# Fitting a minibinder to a Roadblock/LAMTOR2 domain

The surface this binder covers combines a helical stretch, rich in small and nonpolar side chains with charged ones at either end, and neighboring loops that carry further charges. It belongs to a Roadblock/LAMTOR2 domain-containing protein from unclassified Xanthomonadaceae. The binder is a helical protein of 83 residues. All structures and binding outcomes here are computed, and none comes from an experiment.

Target sequence: MKTSLTAVDLSHIDRNTCSEAINDLLLNCDGVTAVMLALRDGHSFMERSQTQLDGGKLAAITSSLHALGATALRELRAGVLDHVLVTGSGGKLLIASIPNSDGMLILSVLSSNDARLGMVLGRTMAAAQKIGSSF

Starting binder: SDQEKEDLKAYLDIKFGSKALIRLIKILYKNGEDKKAIVALAKAIGKPFEDAYNNNKKNFTKEQQKQVRALQKEIKKMIKALQ

Modelled complex:
Amino acid sequence: MKTSLTAVDLSHIDRNTCSEAINDLLLNCDGVTAVMLALRDGHSFMERSQTQLDGGKLAAITSSLHALGATALRELRAGVLDHVLVTGSGGKLLIASIPNSDGMLILSVLSSNDARLGMVLGRTMAAAQKIGSSF
Amino acid sequence: SDQEKEDLKAYLDIKFGSKALIRLIKILYKNGEDKKAIVALAKAIGKPFEDAYNNNKKNFTKEQQKQVRALQKEIKKMIKALQ
Repeated sequence: MKTSLTAVDLSHIDRNTCSEAINDLLLNCDGVTAVMLALRDGHSFMERSQTQLDGGKLAAITSSLHALGATALRELRAGVLDHVLVTGSGGKLLIASIPNSDGMLILSVLSSNDARLGMVLGRTMAAAQKIGSSF
Repeated sequence: SDQEKEDLKAYLDIKFGSKALIRLIKILYKNGEDKKAIVALAKAIGKPFEDAYNNNKKNFTKEQQKQVRALQKEIKKMIKALQ
């Protein structure tokens, strides 16, 4: 059977597990200010934020950067993308795909300057694994 | 084959990355962002996808090539309209 990878079957995603995982990141990881689950085409699937957030903009940014990172590593023969990290003077944006989603669901976490990168990274990857395990 | 799976992954990353970029350009424009900044971003993100396509297109089906070229044309059209 020829499988279309252009659309994710959203009926197989456990929305409660997604909600629990991203709420935990937002509420229990110091410095996290927004959490986004984006679709591969740049639409928002689910989001939580402590502040006003243009979720559509964040979703499109998330998917574009993830695809760019994956493409860059492939072109440079540097393997499979693990995550994307963008650091700035005002905060950090961390992006990772959800396991078992064929890259169709992507998690991004916005955190403040004083957030501890190792903590945010560890908690982000754990949340991605938790969501991916629900498929 | 493993190579066919890798070729598909490359195609999908280029395709969906380009679709997400198109959506990002539209959102930034609707939000009133500076046109020169939008153009700079579109070129910076779009160029690697274009280069990856050109490097790999012989490994894509004719239908896959058609889909990516249409997305690249749309991005170029949007950039031209903003300049």

Each mutant is made from, and compared with, the working design, the best binder so far. Mutations are always in the binder, and the contact partners named are always the target's.

## The target's arginines and helical face

In L12Y/D13E/I45V, binder D13 starts with salt bridges to target R40 and R74, while L12 grazes R40 and I45 grazes L68. Would these mutations be expected to raise or lower binding?

Result: Lower it, most likely. E13 keeps the R74 bridge and packs on A70 but loses R40, and binder E6 gains a bridge to R74. Y12 and V45 remain marginal contacts. Aspartate may fit better between the arginines, though no mutation is isolated.

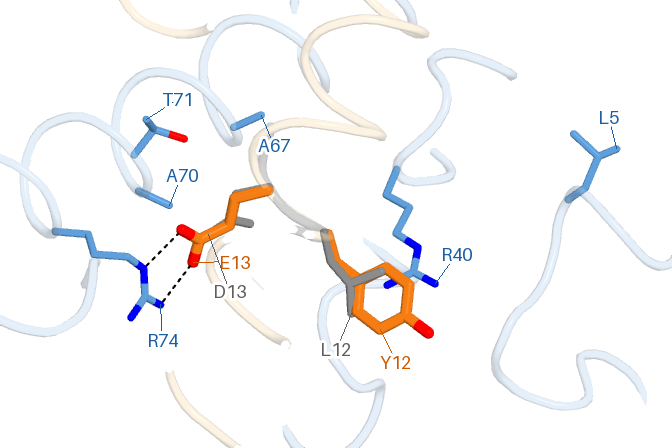
D13E and L12Y near target R40, A70 and R74, with old side chains gray, new ones orange and target residues blue. The close-ups each come from a single predicted structure, whose polar contacts are dashed; only those that persist from model to model count as bonds in the text.

Binder P48, in helix 2, packs on target L68. Does P48Q improve predicted binding?

Result: No, it makes it worse. Glutamine still packs on L68, but a flexible polar chain probably suits leucine less well than a compact nonpolar ring.

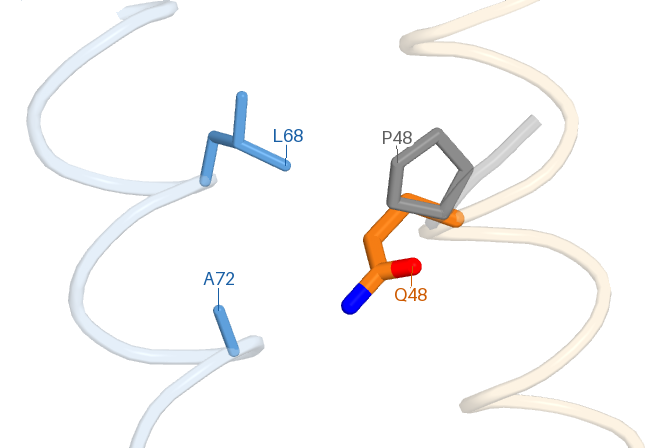
P48Q beside target L68 and A72.

Binder I14, in helix 1, only brushes target T71. Does I14H weaken predicted binding?

Result: Yes, it does. H14 has no lasting target contact, and binder L28 loses its packing on K57. So small a direct contact explains little; histidine may disturb how the helix sits.

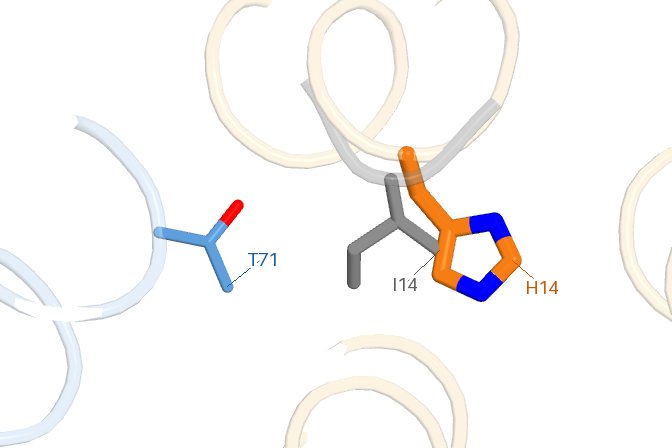
I14H near target T71.

## The loop at target G42 and H43, and its surroundings

Binder R23, in helix 1, packs on target G42 and H43, hydrogen-bonding to the G42 backbone and to H43. F49 packs on A67, L68 and T71, and L12 grazes R40. Should L12I/R23F/F49Y raise or lower binding?

Result: Lower it sharply, by prediction. No reliable bound arrangement emerges, so there are no new contacts to interpret.

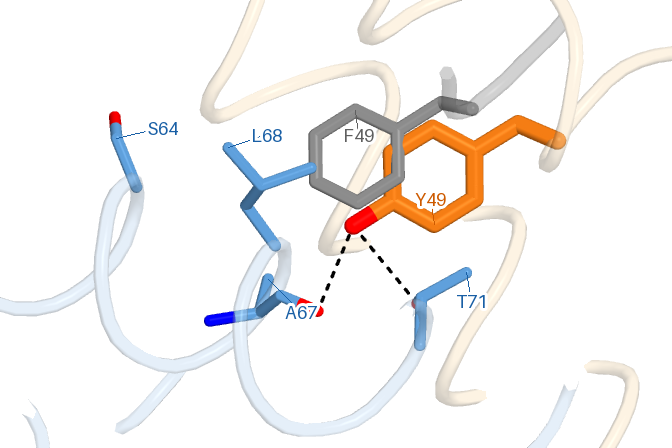
F49Y beside target A67, L68 and T71.

Does R23F alone, replacing that hydrogen-bonding arginine, improve predicted binding?

Result: No, it worsens it, though less than the triple mutant does. Phenylalanine still packs on G42 and H43 but makes neither hydrogen bond, suggesting that this loop needs a donor. L12I, F49Y or both probably add to the triple mutant's loss.

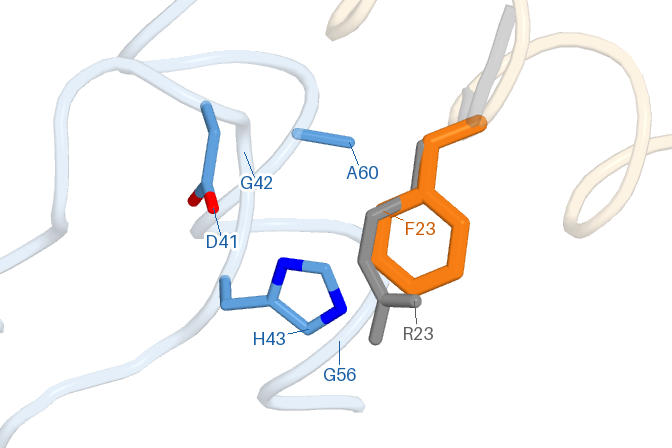
R23F at target G42 and H43.

Binder F16 packs on target T6, R40 and D41, N31 hydrogen-bonds to D54, and Q72, in helix 3, has no stable target contact. Does F16Y/N31D/Q72I weaken predicted binding?

Result: No, it strengthens it, and this mutant becomes the working design. Y16 packs on R40 and D41, while I72 stays off the target. D31 forms a salt bridge with K57, despite lying near the like-charged D54. That bridge may help, but the credit cannot be divided.

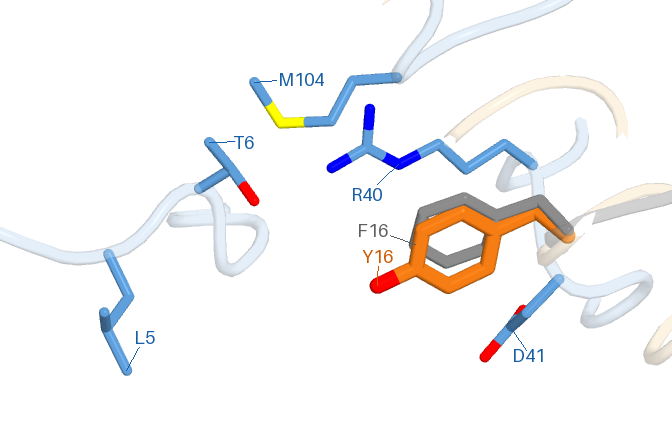
F16Y among target T6, R40, D41 and M104.

## Along the target's helices

Binder E6 skims target R74. Would reversing its charge with E6R be expected to raise or lower binding?

Result: Neither; binding likely stays about the same, and the mutation is dropped. R6 also just skims R74, probably too loosely for charge to matter.

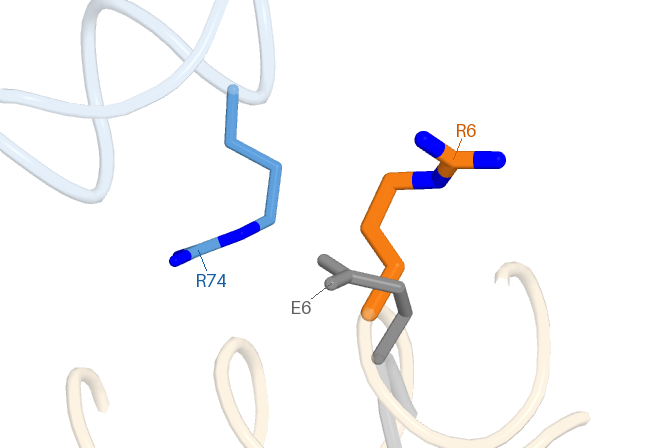
E6R near target R74.

In the working design, binder I45 in helix 2 packs on target L68. Does I45T improve predicted binding?

Result: No, binding is modelled as worse. Smaller, more polar threonine hardly reaches L68, so lost nonpolar contact is the likely cost.

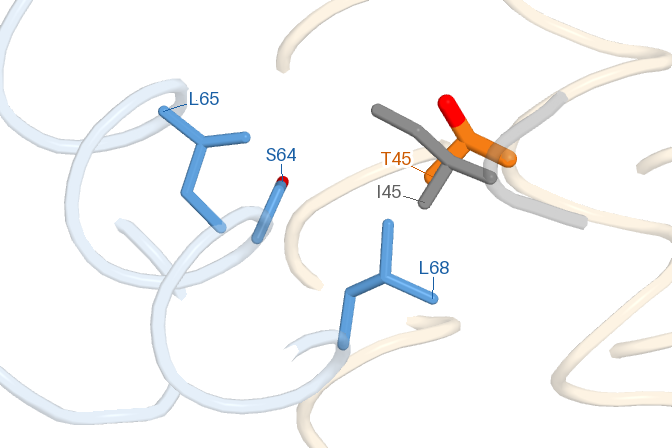
I45T facing target S64, L65 and L68.

Binder I27 packs on target K57, F49 on A67, L68 and T71, and A52 on E75. Does I27D/F49V/A52Y weaken predicted binding?

Result: Yes, greatly, and no convincing complex is found. Charging one packing residue, shrinking another and enlarging a third could each spoil the fit.

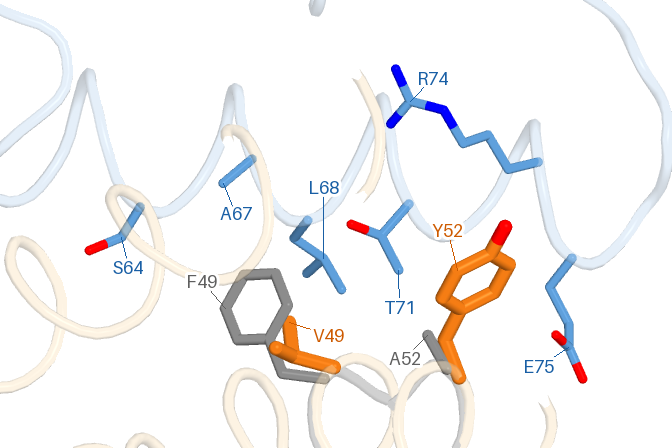
A52Y and F49V near target L68, T71 and E75.

Binder D31 bridges to target K57 beside D54, I45 packs on L68, and K77 has no regular target partner. Should D31Q/I45V/K77R raise or lower binding?

Result: Neither, by prediction, so the working design stands. Q31 hydrogen-bonds to both D54 and K57, V45 only grazes L68, and R77 stays clear. Binder L28 loses K57. Relief of charge repulsion may offset the lost bridge and packing.

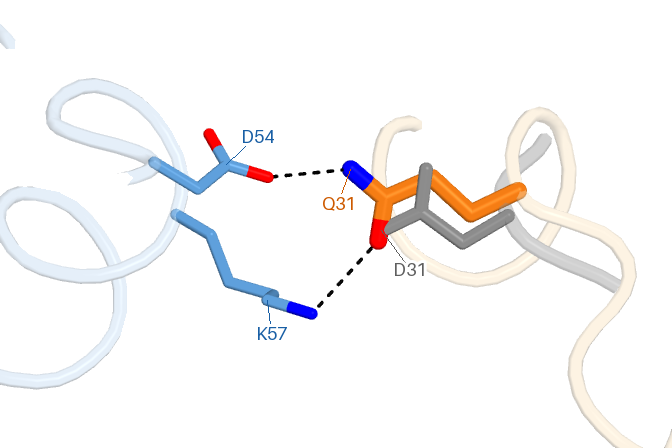
D31Q beside target D54 and K57.

## Where binder helix 1 crosses the target

Binder Y16 packs on target R40 and D41, A20 sits against S63 and S64, and D31 pairs with K57. Does Y16E/A20L/D31E improve predicted binding?

Result: No, it makes it far worse, with no trustworthy placement on the target. Leucine may be too large for alanine's space, and E16 could repel D41, but neither idea is tested alone.

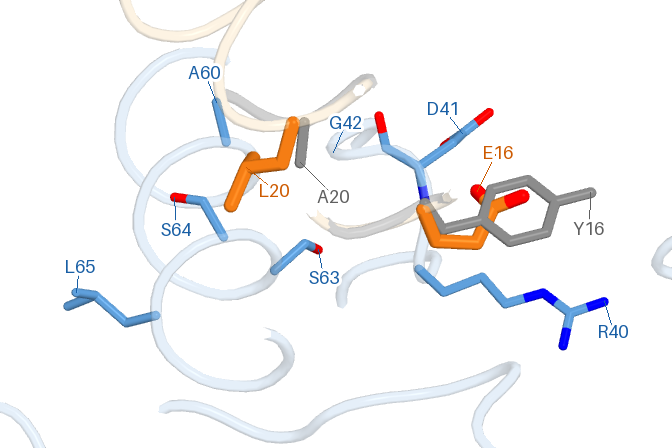
A20L and Y16E, laid onto the earlier design's pose, near target R40, D41, S63 and S64.

Binder D13 now bridges to target R74, R23 hydrogen-bonds to G42 and packs on G42 and H43, and L28 packs on K57. Does D13P/R23E/L28I weaken predicted binding?

Result: Yes, severely. P13 packs on A70 without a salt bridge, E23 keeps only H43 packing, and I28 leaves the target. Binder E6 gains a salt bridge and backbone hydrogen bond to R74, apparently too little to compensate. Proline may also distort helix 1.

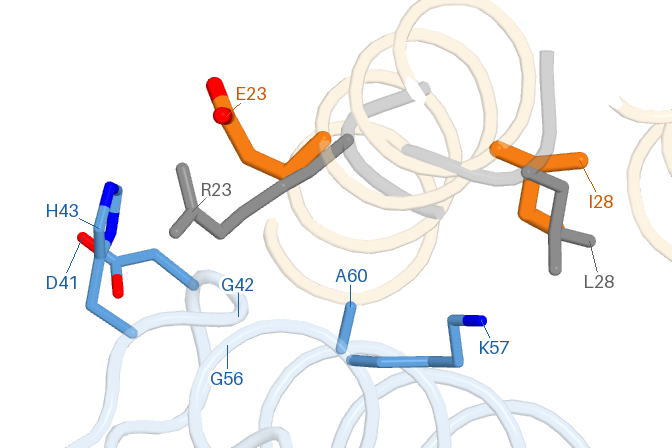
R23E and L28I near target G42, H43 and K57.

Binder A20 packs on target S63 and S64, I45 packs on L68, and N56 hydrogen-bonds to E75. Would A20G/I45F/N56V be expected to raise or lower binding?

Result: Lower it a great deal, most likely. G20 trades its packing for a backbone hydrogen bond to S64, and V56 scarcely meets E75. F45 spreads across S64, L65 and L68, so the damage may lie with helix-loosening glycine or the lost E75 bond.

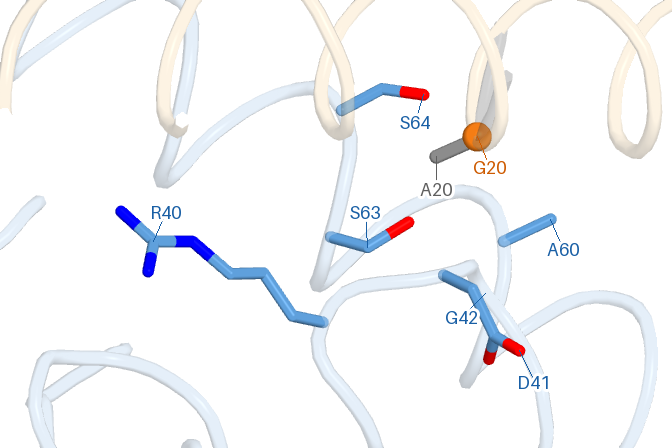
A20G beside target S63 and S64.

Does R23Q, which puts a neutral amide in place of the arginine bonded to target G42, improve predicted binding?

Result: No, it worsens it. Q23 packs on H43 and A60 but misses the G42 backbone. Glutamine can donate hydrogen bonds, so arginine's reach or charge probably matters too.

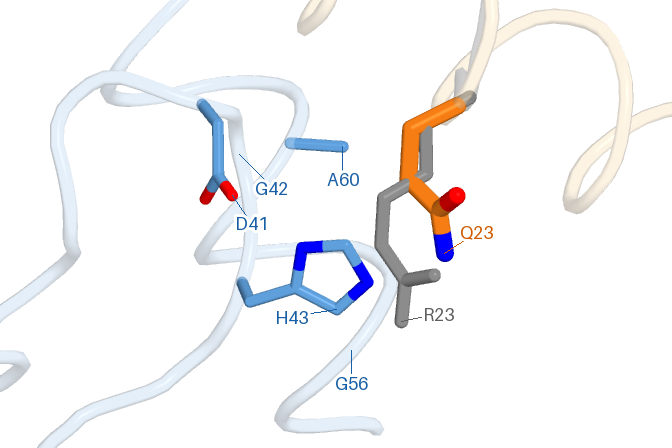
R23Q near target G42, H43 and A60.

Binder K9 brushes target R74, A10 packs on it, and R23 holds G42 and H43. Does K9L/A10D/R23E weaken predicted binding?

Result: Yes, heavily, and the binder finds no dependable position. Losing R23 fits the earlier losses there, although the other mutations may contribute.

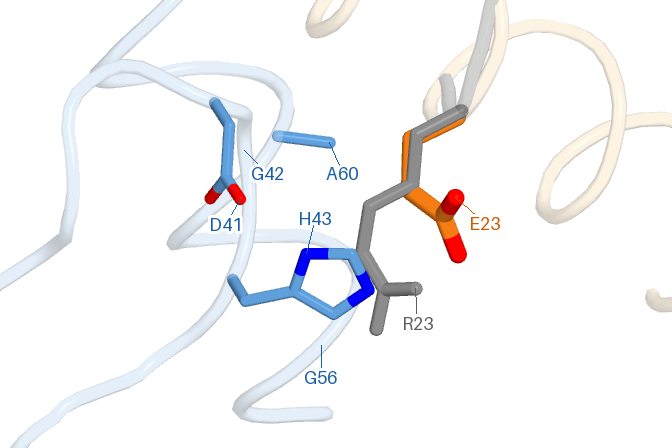
R23E near target D41, G42 and H43.

Binder Y16 packs on target R40 and D41, I27 packs on K57, and N56 hydrogen-bonds to E75. Should Y16F/I27V/N56I raise or lower binding?

Result: Lower it, by prediction. F16 keeps its partners and adds M104, and V27 packs on G56 and K57, but I56 loses E75. That missing hydrogen bond is a plausible, unisolated cause.

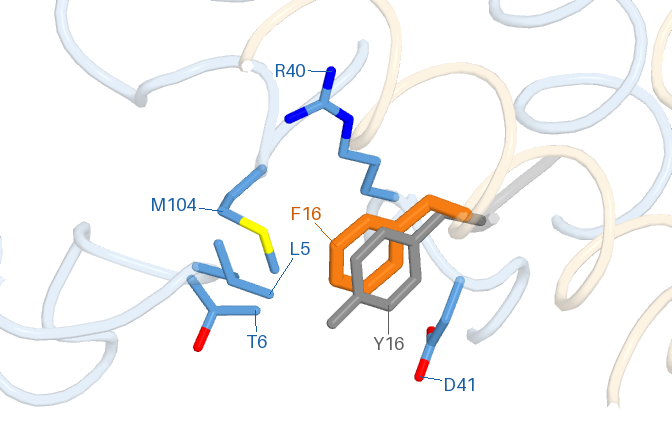
Y16F among target R40, D41 and M104.

## Around target R40 and L68

Binder K9 grazes target R74, S18 has no persistent target contact, and F49 packs on A67, L68 and T71. Does K9E/S18M/F49L improve predicted binding?

Result: Yes, and this becomes the working design. E9 forms a salt bridge with R40, M18 stays off the target, and L49 packs only on T71. Binder Y16 also gains M104. An acid should suit this arginine-rich area better than lysine, though the three mutations share the credit.

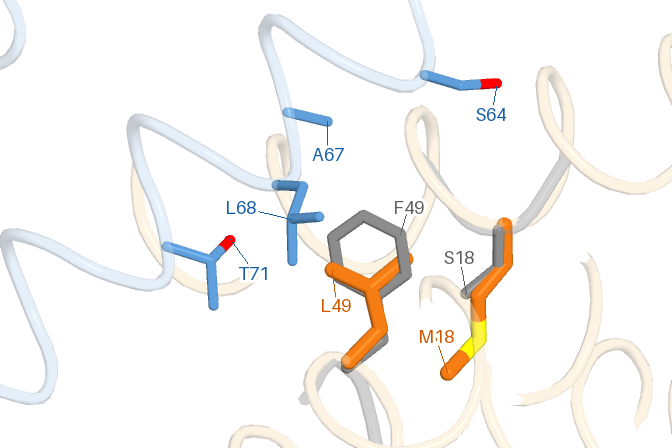
F49L and S18M, with target A67, L68 and T71.

Binder I45 now makes only glancing contact with target S64 and L68. Does I45W weaken predicted binding?

Result: No, it strengthens it, and W45 is carried forward. Tryptophan packs on S64, L65 and L68, and binder L49 gains L68. The broad ring probably covers surface that isoleucine leaves open. Phenylalanine reaches the same residues in A20G/I45F/N56V, where its companions may mask any benefit.

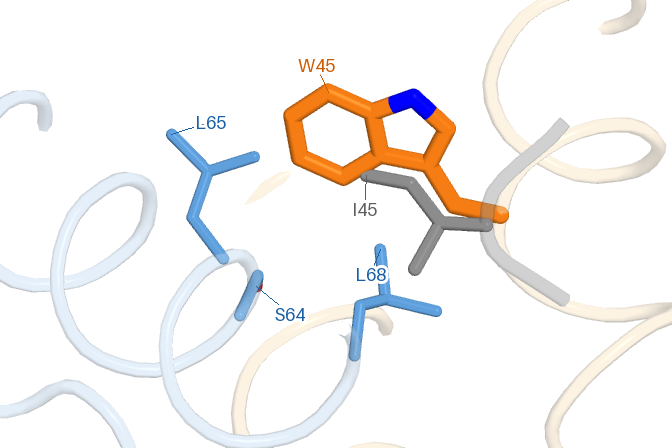
I45W against target S64, L65 and L68.

Binder Y16 packs on target R40, D41 and M104. Would Y16H be expected to raise or lower binding?

Result: Lower it, most likely. H16 keeps R40 and D41 but loses M104, suggesting that a larger, less polar ring fills this site better.

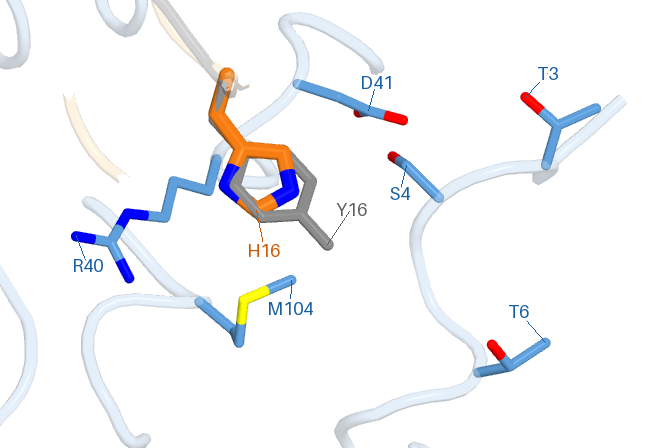
Y16H among target R40, D41 and M104.

## What this target wants

The best design carries K9E/F16Y/S18M/N31D/I45W/F49L/Q72I and is predicted to bind far better than the starting one.

Final binder: SDQEKEDLEAYLDIKYGMKALIRLIKILYKDGEDKKAIVALAKAWGKPLEDAYNNNKKNFTKEQQKQVRALIKEIKKMIKALQ

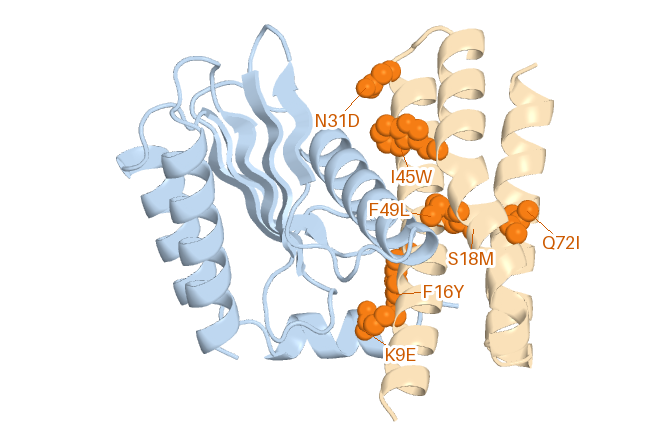
The whole final complex, with the target pale blue, the binder pale orange and side chains that differ from the start as orange spheres.

On binder helix 1, the predictions favor arginine at 23 for target G42 and H43, a large aromatic at 16 for R40, D41 and M104, and acids at 9 and 13 facing R40 and R74. Binder A20 fits against target S63 and S64, while L24, I27 and L28 cover the stretch from G56 to I61. Position 31 appears to accept aspartate or an amide beside target D54 and K57.

On helix 2, they favor tryptophan at 45, proline at 48 and a nonpolar residue such as leucine at 49, together covering target L68 and its neighbors. Binder N55 and N56 supply hydrogen bonds to target E75.

The predictions argue against replacing binder R23, putting histidine at 14 or 16, or placing polar side chains at 45 or 48. Resizing A20 and making 56 nonpolar also look unfavorable, though that evidence comes only from combined mutations.